Q: The target is a YdhG-like domain-containing protein: MAQGNKTVATGEAVEDMLSRIEPPERQADARVLAALMARLSGEPATMWGPAIVGFGRYHYRYDSGREGDSLRIGFASRKAELVLYLAGLDDADMTALGKHRRGKGCLYVKRLRDIDMAALERLIIKSLAHMDEAYPR
The starting binder is a nanobody: QVQLQESGGGLVQAGGSLRLSCAASERSAFLIVMGWYRQAPGKEREFVATIQNIGLPDYADSVKGRFTISRDNAKNTVYLQMNSLKPEDTAVYYCAAQRLLRRGSTDYWGQGTQVTVSS

The two are predicted to dock like this:
């Protein structure tokens, strides 16, 4: 049964999910990404549902009065690629990144070795700044 | 401005299925959450389902197990698969979304699509 914006036990729950990622090279990439996002955000890794690792939190509210919480940045390991949840990025920001696809508020990357990690770091910093402006802490 | 375009409504017999779609017109708009509300004649508009951009869904109790919400972030589109439909599901179904702004967010609503479930 899906639970909304529930926080699960930190650290241990994340490690359980990471240890199940296949193949080993994607698991290694996910561990690098988790460490990078934790360092740049200053936030601990937290599970969002069964498969999404998030860092930080913001609160949203509909005009109807309905509300919820979500992660500021994060990622998931899908069967064929990593999905990075990074809002506030422009097309111009991507020119130095390397091999990727874009979705709304996210990036799809098959392997971290396919991209420039310094460029990725700059994108994460930009996305965090964007979220801090949109939802001050 | 974001325009939300619904499709997939119609008439169906009880026990049947329909799939609603809602596409957002603004390609660059970050929609932090998309979802569906409905309004039957003489009733207030009620929540049906939402899904965050990260894929986490939420459902009204009355539709859990029968309806499935999903989204495609590349297409900025949300879907509602409605199974085991009942006459009480008859309503106008509205797509809704929140767009992230420089500060906070703002809501957008579609025009609605009619779903009619005959007994």
């Amino acid at each position: 049964m899906a639970q909304g914006n529930k926080t699960v036990a930190t650290g241990e729950a994340v490690e359980d999910m990471l240890s199940r990622i296949e193949p080993p090279e994607r698991q290694a990439d996910a561990r690098v990404l988790a460490a990078l996002m934790a360092r740049l955000s200053g936030e601990p890794a937290t599970m969002w549902g069964p498969a999404i690792v998030g860092f930080g939190r913001y609160h949203y509210r509909y005009d109807s009065g309905r509300e919820g919480d979500s992660l500021r940045i994060g990622f998931a390991s899908r069967k064929a690629e990593l999905v990075l949840y990074l809002a506030g990025l422009d097309d111009a920001d991507m020119t130095a990144l390397g091999k990727h696809r874009r979705g709304k508020g996210c990036l799809y990357v098959k392997r971290l070795r396919d991209i420039d990690m310094a460029a990725l770091e700059r994108l994460i910093i930009k996305s965090l700044a964007h979220m801090d402006e949109a939802y001050p802490r | 401005q974001v325009q939300l375009q619904e499709s997939g409504g119609g008439l169906v017999q009880a026990g049947g299925s329909l799939r609603l779609s809602c596409a957002a017109s603004e390609r660059s708009a970050f929609l932090i959450v998309m979802g569906w509300y409905r309004q039957a004649p003489g009733k207030e508009r009620e929540f049906v389902a939402t899904i965050q951009n990260i894929g986490l869904p939420d459902y009204a109790d009355s539709v859990k197990g029968r309806f499935t919400i999903s989204r495609d972030n590349a297409k900025n589109t949300v879907y509602l698969q409605m199974n085991s439909l009942k006459p009480e599901d008859t309503a106008v179904y509205y797509c809704a979304a929140q767009r992230l702004l420089r500060r906070g967010s703002t809501d957008y609503w579609g025009q609605g699509t009619q779903v009619t479930v005959s007994s």
Where do they meet?

A: Numbering sequentially along each chain, the binder's CDR1 loop touches target Tyr60 and the Lys104 loop. CDR2 covers target Trp48, Ile52, Leu71 and Tyr85, while CDR3 lies along target Tyr62, Asp63, Ala134 and Tyr135. All structures and binding effects here are computed, not measured in a laboratory.

Q: What do the binder edits Ile54 to Val, Pro57 to Phe and Gln98 to Trp do to binding?

A: They greatly weaken predicted binding. Val54 loses target Ile52, and Trp98 gives up a hydrogen bond to the backbone of target Arg61. Phe57 newly reaches target Ala2 and Gln3, but binder Ile32 and Asp107 lose contacts. No single edit can be blamed.

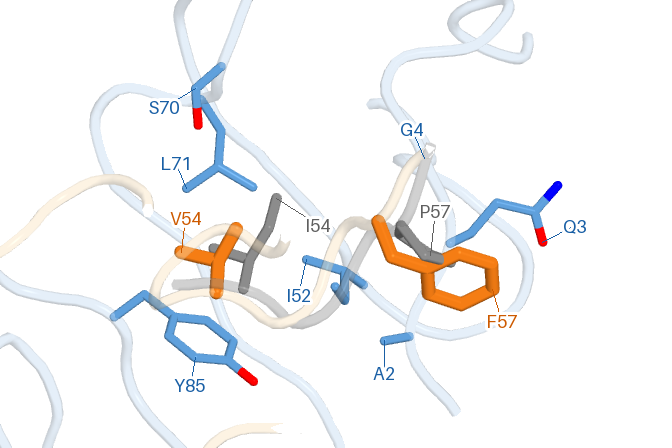
Ile54 to Val and Pro57 to Phe, old side chains gray and new ones orange, with target Gln3, Ile52 and Tyr85 in blue. In every panel, a dashed line is a polar contact in that particular model; some don't hold up in repeat predictions, and the text doesn't count them.

Q: Could Gln98 to Met boost affinity?

A: Yes, predicted binding improves, and this mutant becomes the parent sequence for further edits. Methionine trades that hydrogen bond for packing across target Tyr60, Arg61 and Tyr62. A flexible, nonpolar chain probably suits this aromatic strand.

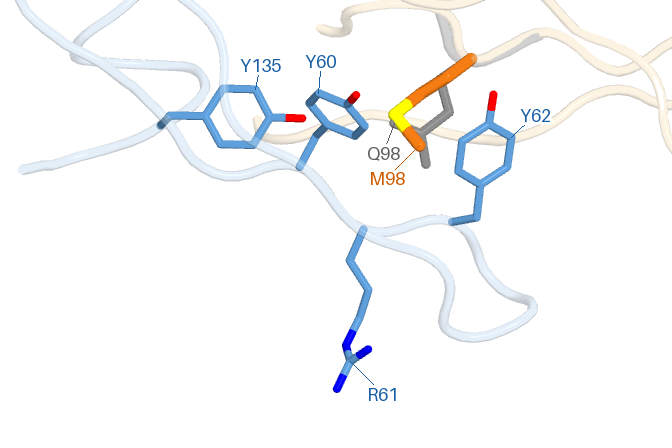
Gln98 to Met beside target Tyr60, Arg61 and Tyr62.

Q: Does the Asp58 to Glu mutant outperform the parent sequence?

A: No, they are predicted to perform alike, so Asp58 stays. Either acid forms a salt bridge with target Arg66, and the extra length seems to add little.

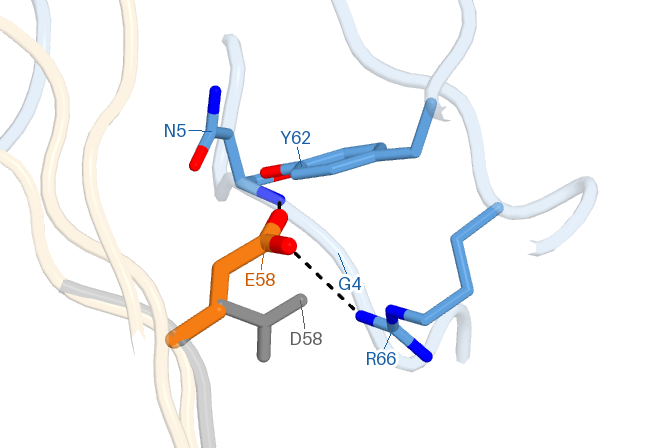
Asp58 to Glu near target Tyr62 and Arg66.

Q: What do Phe30 to Glu, Gln52 to Tyr and Leu100 to Tyr do?

A: They weaken predicted binding sharply. In the parent sequence, Phe30 rests against the target's Lys104 loop, Gln52 hydrogen-bonds to target Asp69 and Ser70, and Leu100 meets target Met131, Ala134 and Tyr135. The mutant cannot be placed reliably, so its contacts offer no explanation.

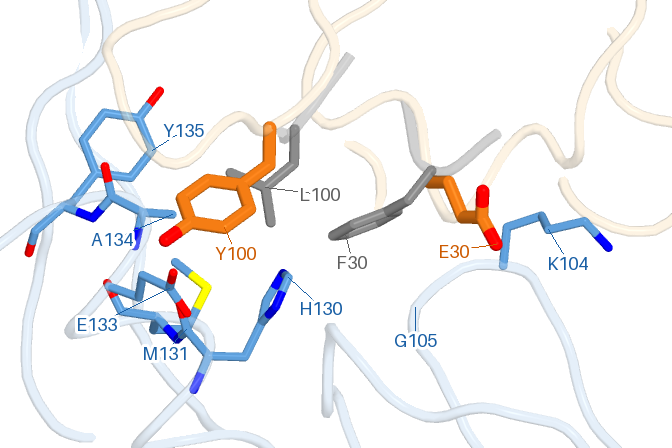
Leu100 to Tyr and Phe30 to Glu, overlaid on the parent's pose, near target Lys104, Met131 and Tyr135.

Q: Could Ala29 to Gln strengthen binding?

A: No, predicted binding falls steeply. Alanine only grazes target Lys104, whereas glutamine presses against target Ala87 and Lys104. Binder Phe30 loses both, along with target Gly105, suggesting that the longer side chain crowds out its neighbour.

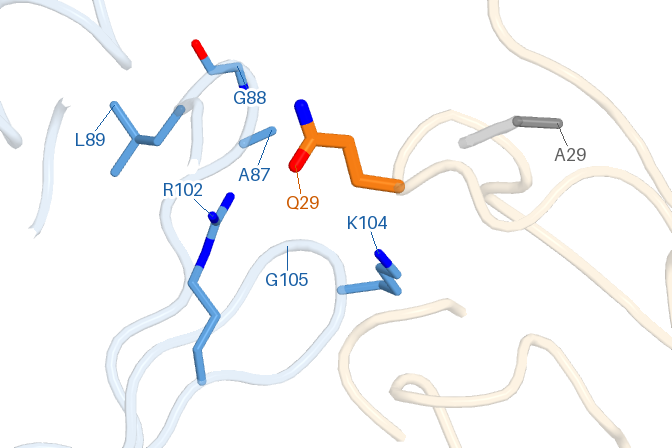
Ala29 to Gln near target Ala87 and Lys104, with the old binder overlaid on the new pose.

Q: Does the Ser105 to Ile mutant beat the parent sequence?

A: No, it is predicted to bind far worse. Nonpolar contact replaces serine's hydrogen bond to target Tyr135, and binder Gly104 loses its backbone bond to target Ala134. A small polar residue may fit this stretch better.

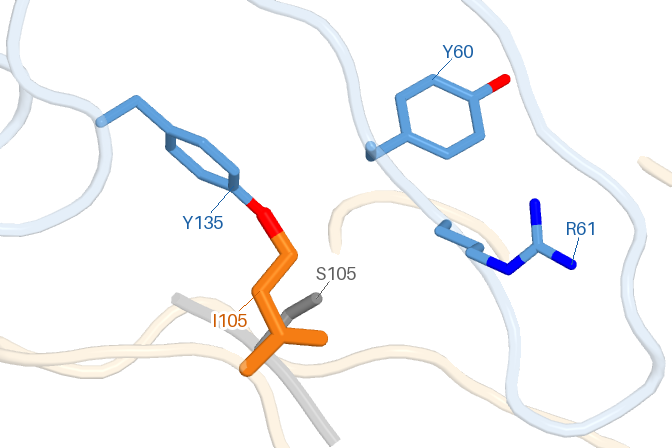
Ser105 to Ile beside target Tyr60 and Tyr135.

Q: What happens with Ile54 to Trp and Asp58 to Leu?

A: Modelled binding becomes much weaker. Trp54 adds contacts with target Trp48 and Ser70, while Leu58 cannot form the salt bridge to target Arg66. The binder shifts, and its Arg27 and Phe30 release target Lys104. Tryptophan's bulk may cause the shift, though neither edit is isolated.

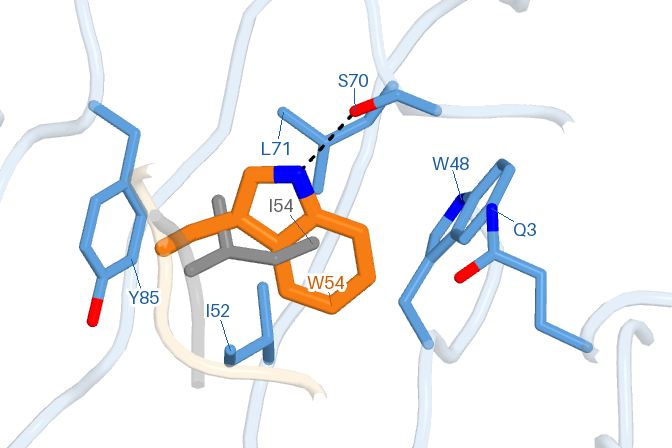
Ile54 to Trp among target Trp48, Ile52, Leu71 and Tyr85.

Q: Could Phe30 to Leu with Asp58 to Glu raise affinity?

A: Yes, predicted binding rises, and both edits join the parent sequence. Leu30 keeps phenylalanine's contacts with target Ala87, Lys104 and Gly105, and Glu58 still pairs with target Arg66. Since Glu58 alone changes little, leucine probably supplies the gain, although the contacts do not show why.

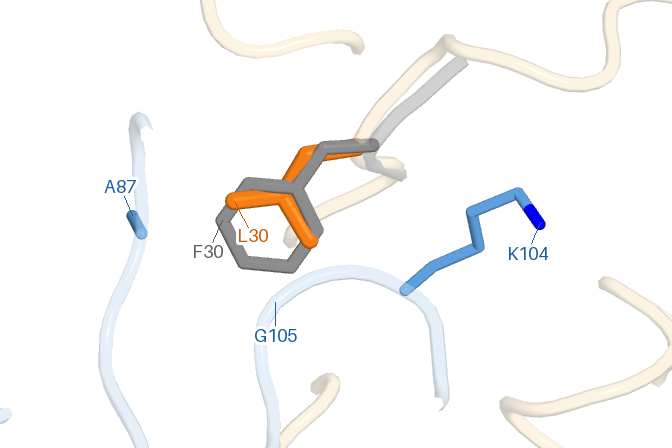
Phe30 to Leu beside target Ala87, Lys104 and Gly105.

Q: Does a mutant with Asn53 to His, Gly104 to Lys and Asp107 to Thr do better?

A: No, predicted binding is similar, and the parent sequence stands. Thr107 hydrogen-bonds to target Asp63 and Ser64, while His53 makes only glancing contacts. Binder Lys104 loses glycine's backbone bond to target Ala134, and binder Met98 loses some packing, so gains and losses may cancel.

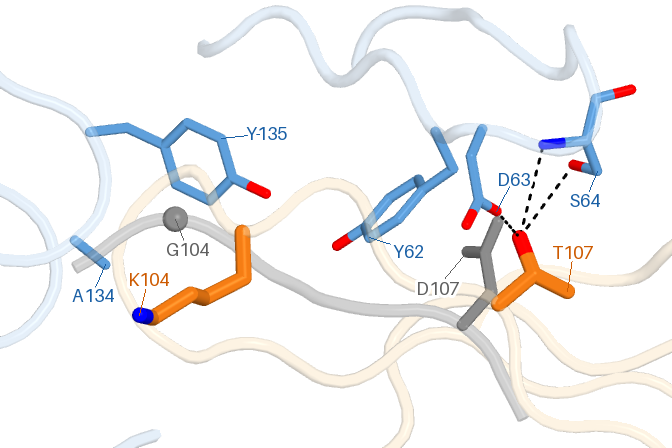
Asp107 to Thr and Gly104 to Lys near target Asp63, Ser64 and Ala134.

Q: What do Ile32 to Lys, Thr50 to Tyr and Ser105 to Trp do to binding?

A: They greatly weaken it in the prediction. The binder adopts a different pose, in which these positions leave target Tyr58, Tyr62 and Tyr135 for residues including Ala129, Ile125 and Lys126. The larger side chains may not fit the original interface, but their effects cannot be separated.

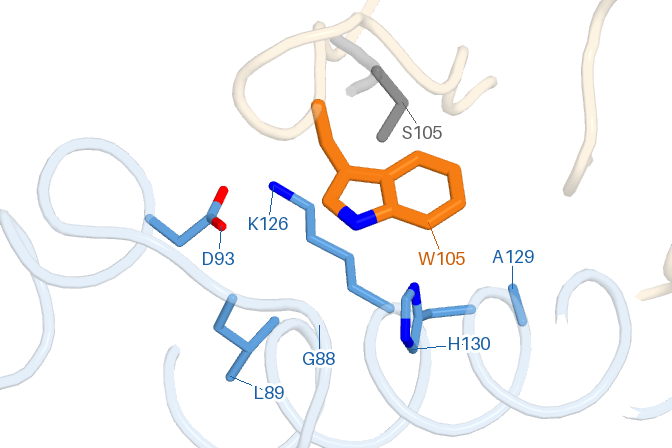
Ser105 to Trp near target Asp93 and Lys126, with the old binder overlaid on the new pose.

Q: Could Asn53 to His alone boost affinity?

A: No, binding is expected to stay level, so Asn53 remains. Asparagine skims target Tyr85, and histidine only adds faint contact with target Lys104 and Gly105.

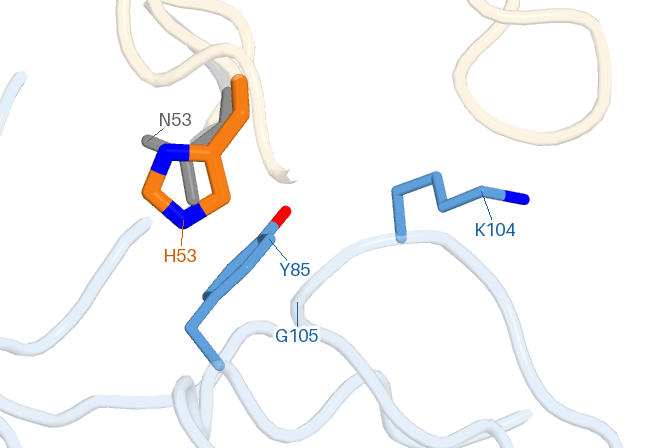
Asn53 to His near target Tyr85, Lys104 and Gly105.

Q: Does Asp107 to Thr alone outperform the parent sequence?

A: No, the predictions are alike, and the edit is not adopted. Threonine removes a negative charge close to target Asp63 but also loses a hydrogen bond to that residue's backbone, plausibly an even trade. Contact with target Tyr62 persists.

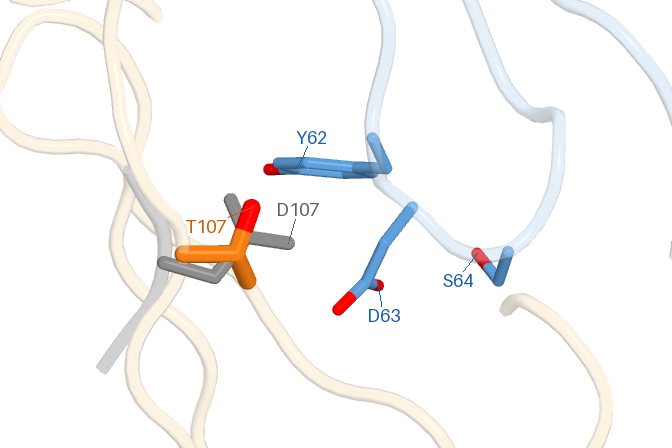
Asp107 to Thr beside target Tyr62, Asp63 and Ser64.

Q: What is the effect of Arg99 to Glu, Leu101 to Gly and Gly104 to Lys?

A: They strengthen predicted binding, and all three carry forward. Where Leu101 hardly met the target, Gly101 makes a backbone hydrogen bond to target Tyr135. Binder Glu99 and Lys104 touch only lightly, and the bond from position 104 to target Ala134 disappears, as does binder Arg102's salt bridge to target Glu133. Relocating the glycine may let CDR3 settle differently, but the credit belongs to the set.

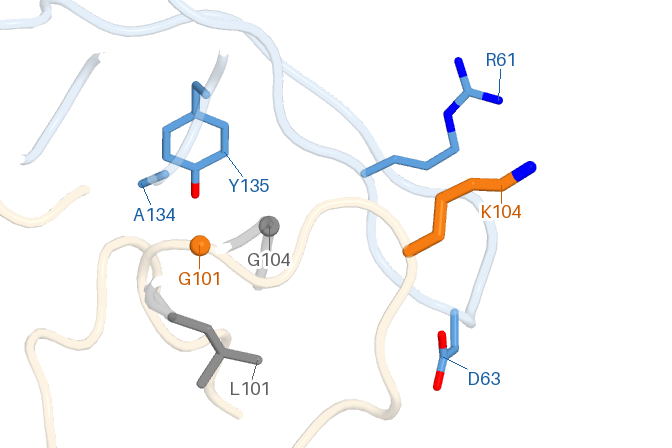
Gly104 to Lys and Leu101 to Gly near target Asp63, Ala134 and Tyr135, with the old binder overlaid on the new pose.

Q: Could Asp107 to Thr boost affinity in this parent sequence?

A: Yes, predicted binding improves, and the edit is kept. Here Asp107 only brushes the target, whereas threonine hydrogen-bonds to target Asp63 and Ser64. Binder Glu99 also gains a backbone bond to target Tyr62. In the altered CDR3, removing aspartate apparently sacrifices little, which may explain why the same edit now helps.

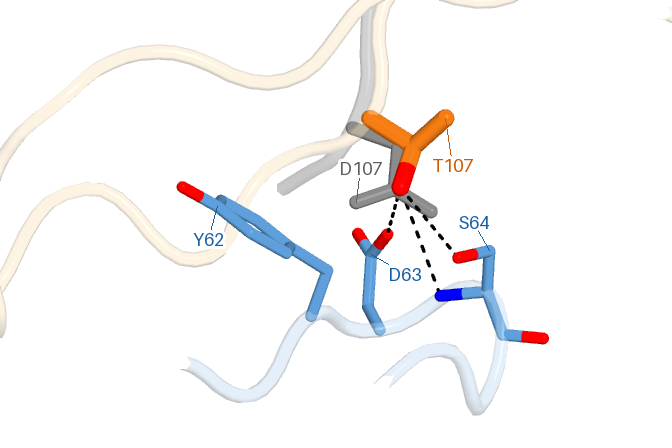
Asp107 to Thr with target Tyr62, Asp63 and Ser64.

Q: Does the Glu58 to Tyr mutant bind better than the parent sequence?

A: No, they are predicted to bind similarly, so Glu58 stays. Tyrosine loses the salt bridge and scarcely reaches target Arg66, suggesting that this charge pair is dispensable here.

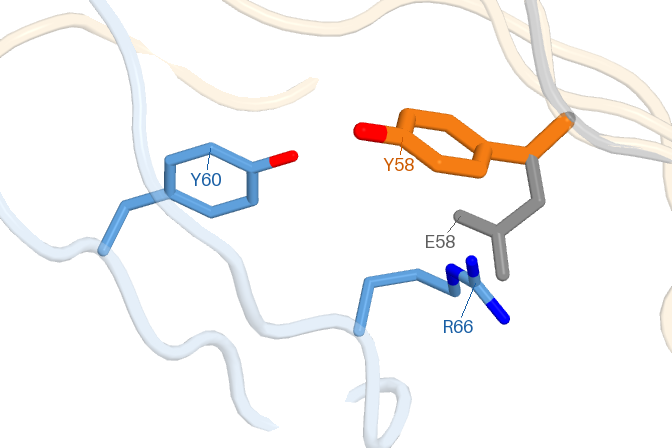
Glu58 to Tyr near target Tyr60 and Arg66.

Q: What does Met98 to Ile do to binding?

A: It weakens predicted binding greatly. Isoleucine keeps target Tyr62 but loses target Arg66, and binder Ile32 and Glu99 lose their contacts with that tyrosine. Being nonpolar seems insufficient without methionine's reach and unbranched shape.

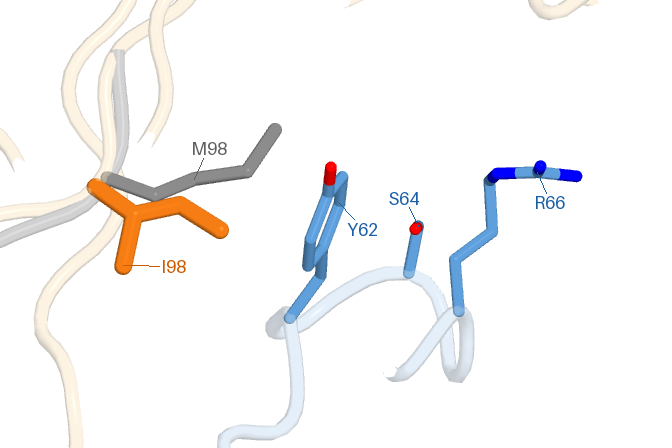
Met98 to Ile beside target Tyr62, Ser64 and Arg66.

Q: Which design is best overall?

A: It carries Leu30, Glu58, Met98, Glu99, Gly101, Lys104 and Thr107. It is predicted to bind far better than the starting nanobody, with a confidently modelled interface. Its sequence is: QVQLQESGGGLVQAGGSLRLSCAASERSALLIVMGWYRQAPGKEREFVATIQNIGLPEYADSVKGRFTISRDNAKNTVYLQMNSLKPEDTAVYYCAAMELGRRKSTTYWGQGTQVTVSS

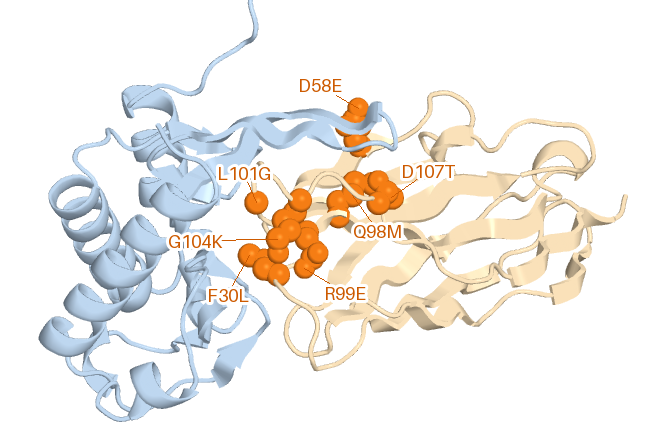
The final complex, with the target pale blue, the binder pale orange and side chains that differ from the start as orange spheres.

Q: What does this target want from a binder?

A: The predictions favor moderately sized nonpolar side chains: Leu30 against the target's Lys104 loop, Ile54 and Leu56 on the hydrophobic patch around target Ile52, flexible Met98 against target Tyr62 and Arg66, and Leu100 beside target Met131 and Tyr135.

Hydrogen bonds complete the modelled interface. Binder Gln52 meets target Tyr60 and Ser70, the CDR3 backbone meets target Ala134 and Tyr135, and small, polar Ser105 and Thr107 meet the target's Asp63 loop. Thr107 helps only alongside the other CDR3 edits, while binder positions 53 and 58 tolerate some change.

The predictions disfavor glutamine at binder position 29 and isoleucine at 98 or 105, as well as combinations that put large aromatics at 50, 52 or 54. An added contact seems to be worth little when it costs neighbouring residues their own.